A minibinder against ribosomal protein uL10

A leucine near the end of a target helix is the most distinctive residue of this site: the starting binder surrounds its side chain and hydrogen bonds to its backbone. The target is large ribosomal subunit protein uL10 from Termititenax, and the binder has 72 residues and three helices.

Target sequence: MVKESKKILVEEIKQKISAADLIMFSQYKGLTVADDHELRRSIHSVQGEYCVYKNTLVALAFKDLQIPVDEKQLTGPTAYIFAKEPVAPAKALAVFCKEHDSVTVKGGVFQKQAIGAADIKELAALPSQKDLLAKLVYLLQSPITGLVNVVQGPLRKLVYALNAVAEKKPQ

Starting binder: SNRIMYLVLKSIVKKIMKKLRKLKLSKKQKEVVKKIEKRFGAILGIYKNGKPPPAEPPSKEDVEILIKLLKQ

Folding the sequences together gives this model.
């Protein structure tokens, strides 16, 4: 019989995975207490949840949910960040990692799909969810030819144009 | 990349559709939401595959109805 405390932890992890839009796997080495507090505060300020679990329990939770993850990302000293939106938490972690060699991004899961460290850097560079919603509204009305150009063109330019329209506050 | 943008926009569309399904909608509003959902599918298709499924763009009026519904 599997120990009851282990089953309780796996179910807790499964619920956090199921509720999260983004899960990030960070590796840490030689993280000071002060830096750990700073990272935890930074993540909580963007409504993320910073957790340390045994990697084998996290792997079991992902397996039970049928979400394939790279097993190598779940080895060594790993912290798990659960987030309900992708951009602000990815940005907070990326900024912290740039300033502290003691923490690196290994990868994660976004929308129940495995993603790598490069993908998390890309998420960190995106506009806010408000700006992305404005992009979606703009795209609803664009002709198909225009949609292809926007996908291939600079996202920043589009966000500026849509923000200017939103700031005029159409009623 | 188009893959990451696809996943992010898909997440936002999913949240939009979830919110709209919770509202009590008139028959006209339901028709507008159905058109908008098909158009979201076309947008996501470009990011995923480079080619959209066929979908007519919604009118300005339809988009204004969507915006009002989302502000509720």
């Amino acid at each position: 019989m599997v120990k009851e405390s282990k089953k309780i932890l796996v179910e807790e992890i499964k619920q956090k995975i199921s509720a999260a839009d983004l899960i990030m796997f960070s590796q840490y080495k030689g993280l000071t207490v002060a830096d750990d507090h700073e990272l935890r505060r930074s993540i909580h300020s963007v409504q993320g949840e910073y957790c340390v679990y045994k990697n084998t329990l996290v792997a079991l939770a992902f397996k039970d949910l049928q979400i394939p993850v790279d097993e190598k990302q779940l080895t060594g000293p790993t912290a798990y960040i659960f987030a309900k939106e992708p951009v602000a938490p990815a940005k907070a972690l990326a900024v912290f990692c740039k300033e502290h060699d003691s923490v690196t991004v290994k990868g994660g899961v976004f929308q129940k799909q495995a993603i790598g460290a490069a993908d998390i850097k890309e998420l960190a560079a995106l506009p806010s969810q408000k700006d992305l919603l404005a992009k979606l509204v703009y795209l609803l009305q664009s002709p198909i030819t225009g949609l292809v150009n926007v996908v291939q063109g600079p996202l920043r330019k589009l966000v500026y144009a849509l923000n200017a329209v939103a700031e005029k506050k159409p009623q | 990349s188009n893959r990451i943008m696809y996943l992010v926009l898909k997440s936002i569309v999913k949240k939009i559709m979830k919110k709209l399904r919770k509202l009590k909608l008139s028959k006209k509003q339901k028709e507008v939401v159905k058109k908008i959902e098909k158009r979201f599918g076309a947008i996501l298709g470009i990011y995923k595959n480079g080619k959209p499924p066929p979908a007519e763009p919604p009118s300005k009026e339809d988009v204004e109805i969507l915006i009002k519904l989302l502000k509720q």

That leucine, L140, meets binder helix 2 and the following loop, while helix 1 lies across the target's F110, L132 and L136 and reaches its D21. Apart from D21, every target residue named here is numbered above 80. All structures and outcomes are computed predictions about the interface, with nothing measured. The starting binder is the current lead until a variant outranks it.

Under R3Q/K15R/R39A, in round one, predicted affinity goes down. Q3 gives up the salt bridge to target D119, and R15 loses the one to D21, although both find new hydrogen bonds. A39 cannot bond to the backbone of L140 and S142 as arginine does, and the binder shifts. Any of these losses could be responsible.

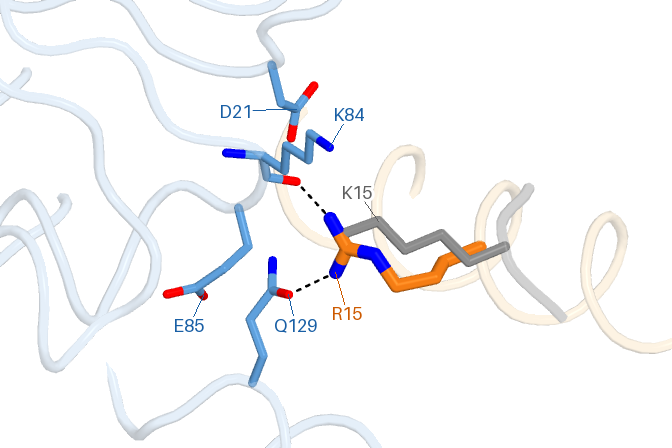
K15R beside target D21, K84, E85 and Q129, with the old side chain gray, the new one orange and target residues blue. Each close-up shows one of several predicted models, with close polar atoms joined by dashes; the text follows the consensus of the predictions, so the two can differ.

Round two computes I12M/K14Y against the current lead, and the outcome is flat for binding. Methionine keeps the contacts with target L132 and L136 and adds L133, while Y14 finds no stable partner. Binder L9 and V13 lose hold of L136, perhaps offsetting the gain. Neither change is kept.

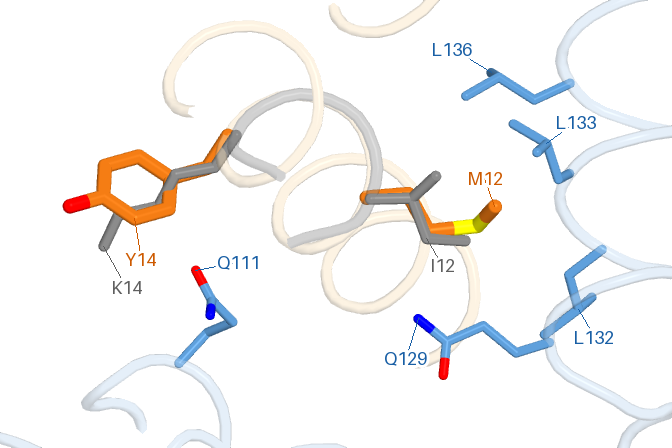
I12M/K14Y with target Q111, L132, L133 and L136.

The modelled affinity of S11Q/V13S/K51N/P58L comes out even with the current lead. Q11 preserves the hydrogen bond to target D21, and L58 gains a backbone-to-backbone bond with L140. However, the small, polar S13 only grazes L136, and position 51 stays off the interface. Gains and losses may cancel, and the starting binder stays.

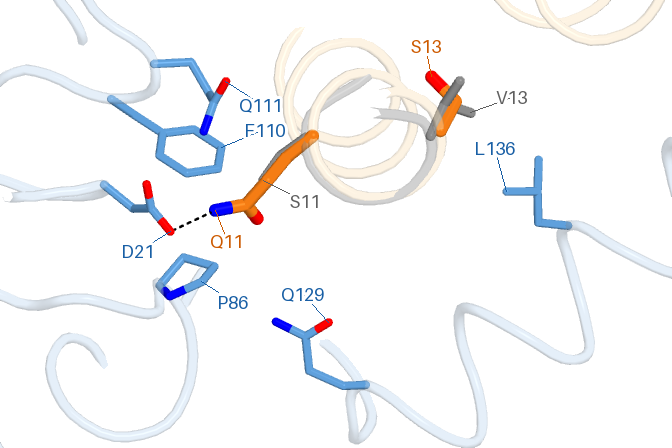
S11Q/V13S with target D21, F110, Q111 and L136.

The I4N/R39P/F40Y/L66F form is predicted to perform far worse than the current lead. It cannot be placed reliably, so there are no new contacts to read. Proline probably disrupts helix 2 while removing the R39 hydrogen bonds, and asparagine seems a poor substitute for I4 against target L123, but neither is isolated.

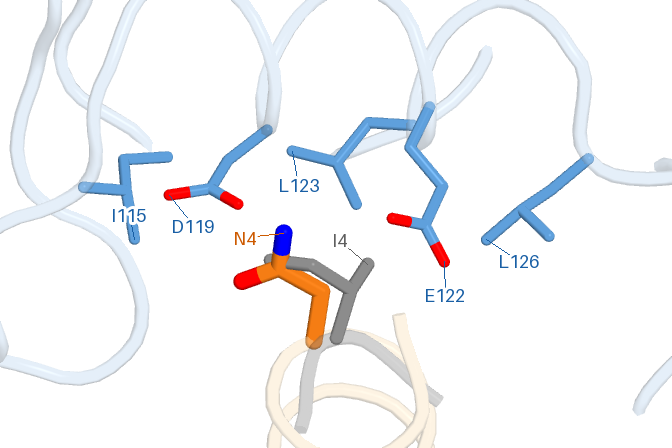
I4N laid onto the earlier design's pose, near target D119, E122 and L123.

With K14E/P58L/I67L, predicted affinity rises. L58 again bonds backbone to backbone with target L140, plausibly because leucine has the amide hydrogen that proline lacks. L67 settles against V137, which isoleucine only brushes, while position 14 remains marginal at Q111. Since P58L also appears in a flat round, the credit belongs to the set, which becomes the current lead.

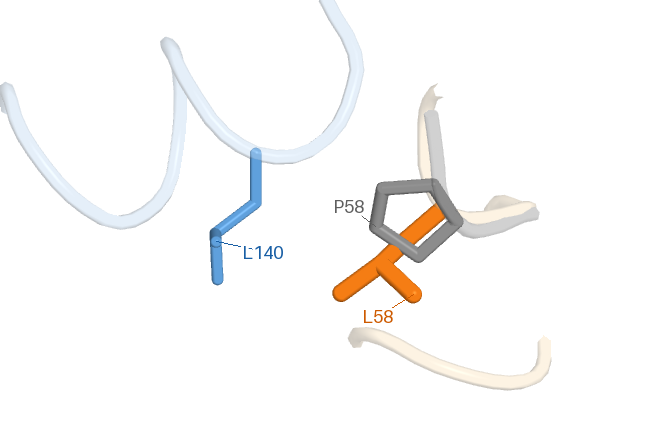
P58L at target L140, with the old binder laid onto the new pose.

For I43K/E56L, the computed outcome is strongly negative for binding. I43 sits among target L139, L140 and L147, whereas lysine leaves them for I144 and the binder moves. Position 56 has no lasting contact either way, so the likely cause is a charge placed in a hydrophobic patch.

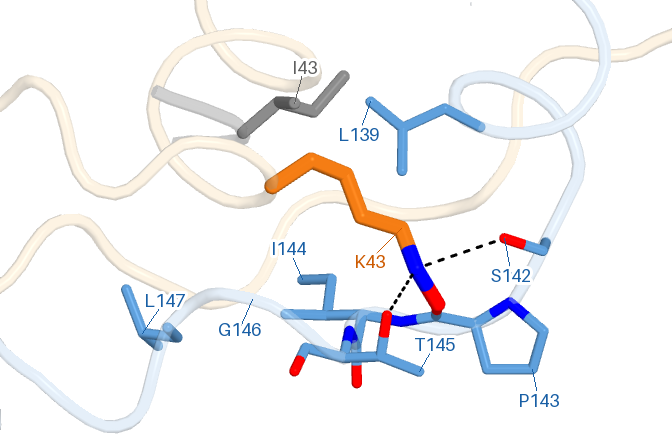
I43K with target L139, I144 and L147.

In round seven, F40I/I46L comes out behind the current lead in predicted affinity. The F40 ring covers target L136 and L140, while isoleucine scarcely reaches L140. L46 retains L147 and V151 but loses Q152, including a hydrogen bond from the binder backbone. Their effects cannot be separated here.

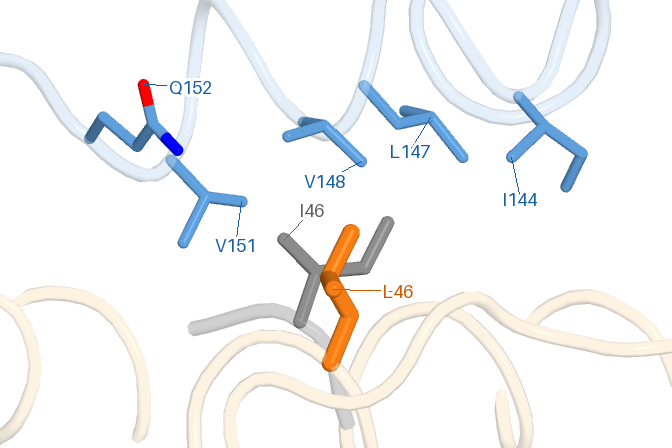
I46L with target L147, V151 and Q152.

The R3Y/I4V/I36L/E56Y form also does worse than the current lead in the prediction. V4 keeps the isoleucine's partners, L36 reaches target L140, and Y56 stays clear. Y3, like Q3 earlier, trades the D119 salt bridge and A114 backbone bond for a bond to Q113, and the pose again shifts. The repetition suggests that arginine helps anchor helix 1.

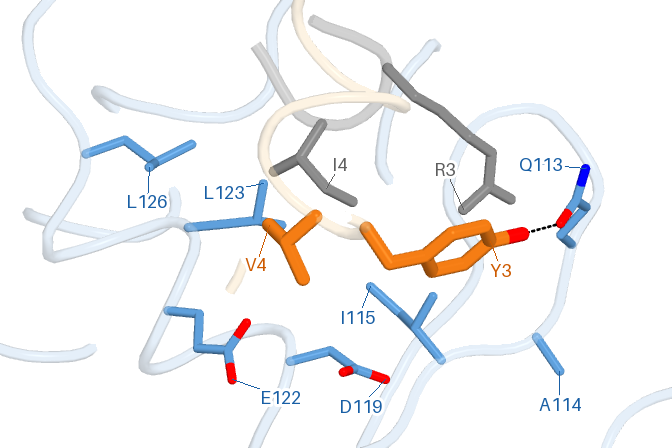
R3Y/I4V with target Q113, A114, D119, E122 and L123.

Under L7F/L66T, modelled affinity falls. L7 nestles against target F110, Q111 and Q113. Phenylalanine keeps F110 and bonds to Q111 through its backbone, but loses the other packing. Position 66 remains peripheral, so the ring may simply be too bulky for this spot.

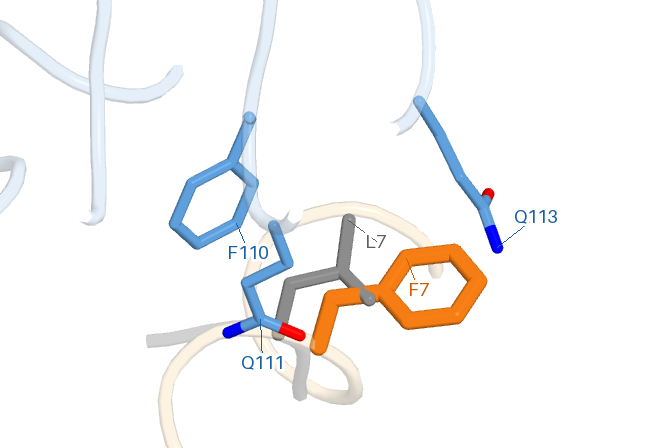
L7F with target F110, Q111 and Q113.

Computed against the current lead, S11T/L58Y is negative for binding. T11 loses the hydrogen bond to target D21. Y58 rests on Q141, giving up both the packing and the backbone bond at L140, and the binder shifts. Either lost anchor could explain the decline.

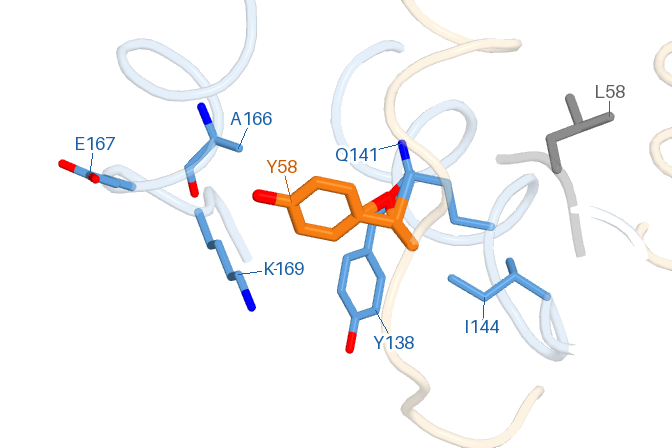
L58Y near target Y138, Q141 and I144, with the old binder laid onto the new pose.

The predicted affinity of L9K/I36L/G50T/L66H comes out far behind the current lead. K9 still lies on target L136, but brings a charge to a hydrophobic surface beside the positive K135, a plausible penalty. L36 gains L140, while T50 and H66 lose only glancing contacts. The contacts alone hardly explain so large a drop.

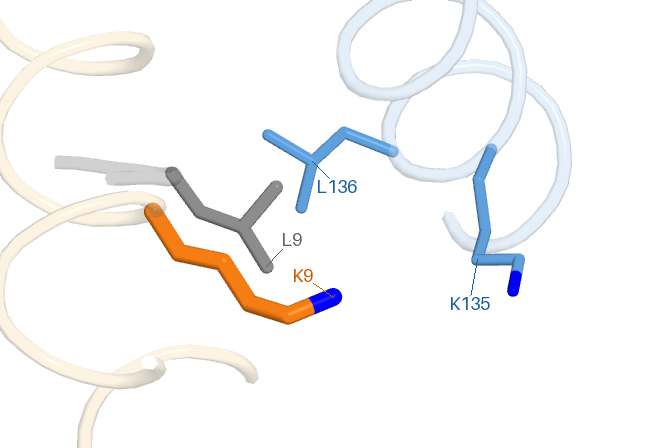
L9K with target K135 and L136.

The S11N/K35R/F40A/I46L form is predicted to perform better and becomes the current lead. Asparagine's amide keeps the hydrogen bond to target D21 and adds one to Q111. R35 stays off the target, A40 surrenders most of the ring's contact, and L46 exchanges Q152 for V150. Similar changes at 40 and 46 lose in round seven, making N11 an appealing explanation, though an unproven one.

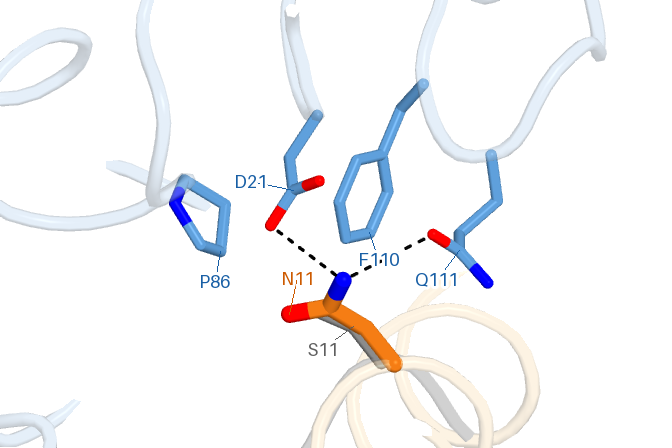
S11N with target D21, P86, F110 and Q111.

Under V8I/E14W/L70K, predicted affinity drops sharply, and no dependable binding mode emerges. In the current lead, V8 fits among target F110, L126 and L132, E14 now bonds to Q111, and L70 is outside the interface. Crowding at 8, a lost bond at 14 or a fold disturbed by K70 are all possible.

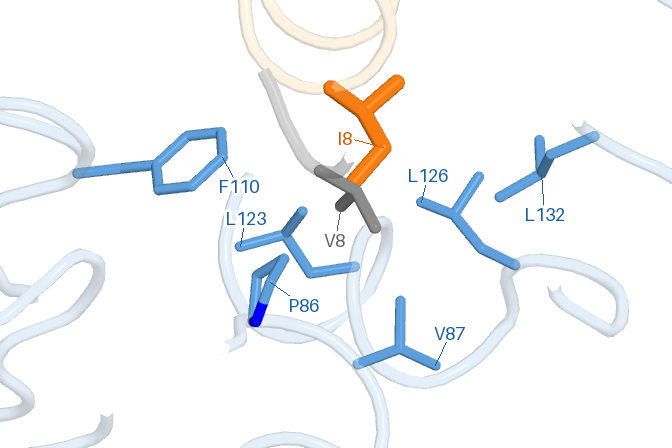
V8I with target F110, L123, L126 and L132.

The computed result for E14R/R39A/L58M is strongly negative for binding. R14 still bonds to target Q111, and M58 preserves the leucine's interactions with L140. A39, however, loses the hydrogen bonds to the backbone of L139, L140 and S142. Arginine suits the exposed carbonyls at a helix end, so its removal is the likeliest cause.

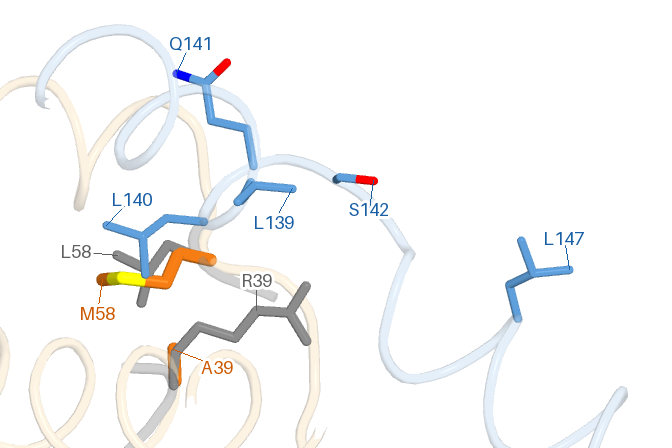
R39A/L58M with target L139, L140, Q141 and S142.

Set against the current lead, K15A/I36L/Y47F comes out far behind in modelled affinity. A15 loses both the salt bridge to target D21 and the bond to the K84 backbone. L36 again reaches L140, and the ring at 47 moves from V150 to V151 and L158. The added hydrophobic contacts apparently cannot replace the lysine, although L36, seen only in losing variants, may contribute.

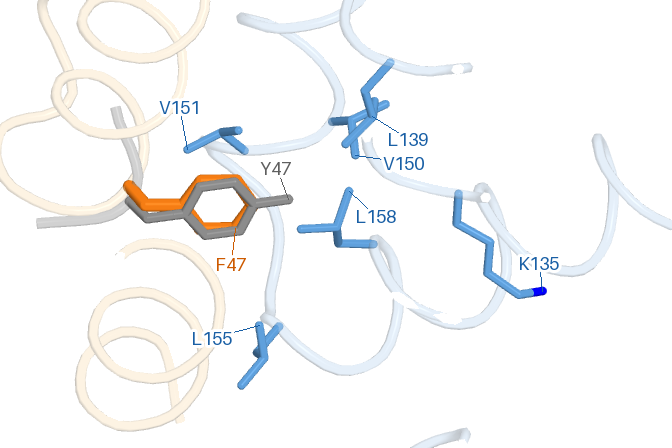
Y47F with target V150, V151 and L158.

The L9F/I43V form performs better in the prediction and becomes the current lead. L9 by now only skims target L136 and L139, whereas phenylalanine lies against both and against K135. The smaller V43 keeps L139 and releases L140, and binder Y47 also meets L139. Together the changes seem to improve the hydrophobic fit along this target helix.

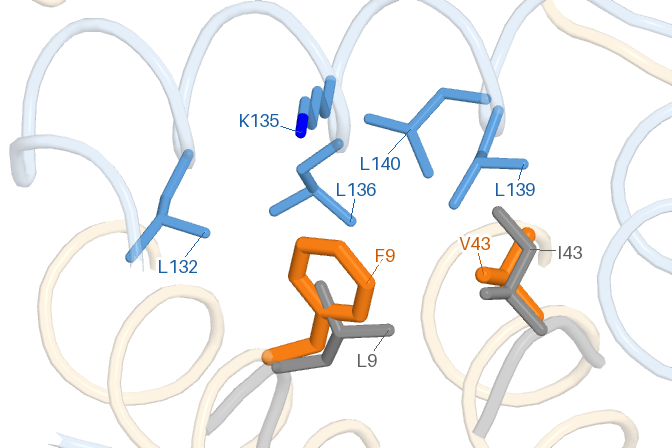
L9F/I43V with target K135, L136, L139 and L140.

With V13G/R21K, predicted affinity falls steeply. Glycine loses most of the valine's contact with target L136, while binder position 21 stays off the interface. Serine at 13 loses that contact too in a flat round, so packing alone is an incomplete explanation. Glycine may also destabilize helix 1.

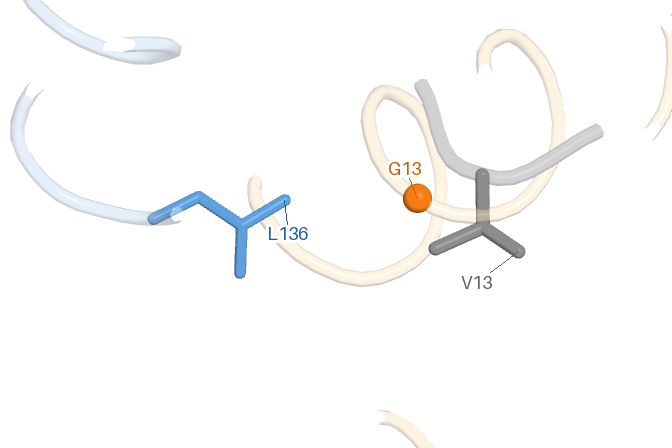
V13G with target L136.

The best design overall is that of round sixteen, which carries K14E/P58L/I67L, S11N/K35R/F40A/I46L and L9F/I43V. It is predicted to bind far better than the start, with a confidently modelled interface.

Final binder: SNRIMYLVFKNIVEKIMKKLRKLKLSKKQKEVVKRIEKRAGAVLGLYKNGKPPPAEPLSKEDVEILLKLLKQ

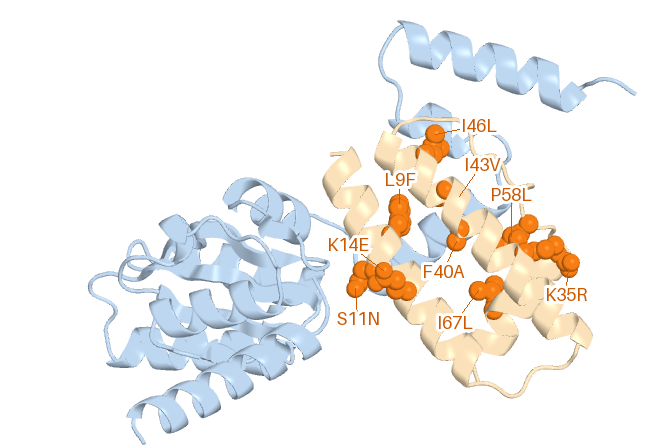
The final complex, with the target pale blue, the binder pale orange and side chains that differ from the start as orange spheres.

The predictions favor a helix 1 with a hydrophobic face held by polar anchors. I4, L7 and V8 cover the target around L123 and F110, while an aromatic F9 joins I12 and V13 at L136. The anchors are an arginine at 3 for target D119, a lysine at 15 for D21, and an asparagine at 11 bridging D21 and Q111. Around target L140, they favor an arginine at 39 to bond the backbone, a leucine at 58 with its own backbone free to pair, and a compact hydrophobic residue at 43 against L139. A large side chain at 40 appears dispensable.

The changes to avoid, all inferred from combined variants, are charges at 9 or 43, extra bulk at 7 or 8, tyrosine at 58, proline or glycine within the binding helices, and the loss of R3, K15 or R39.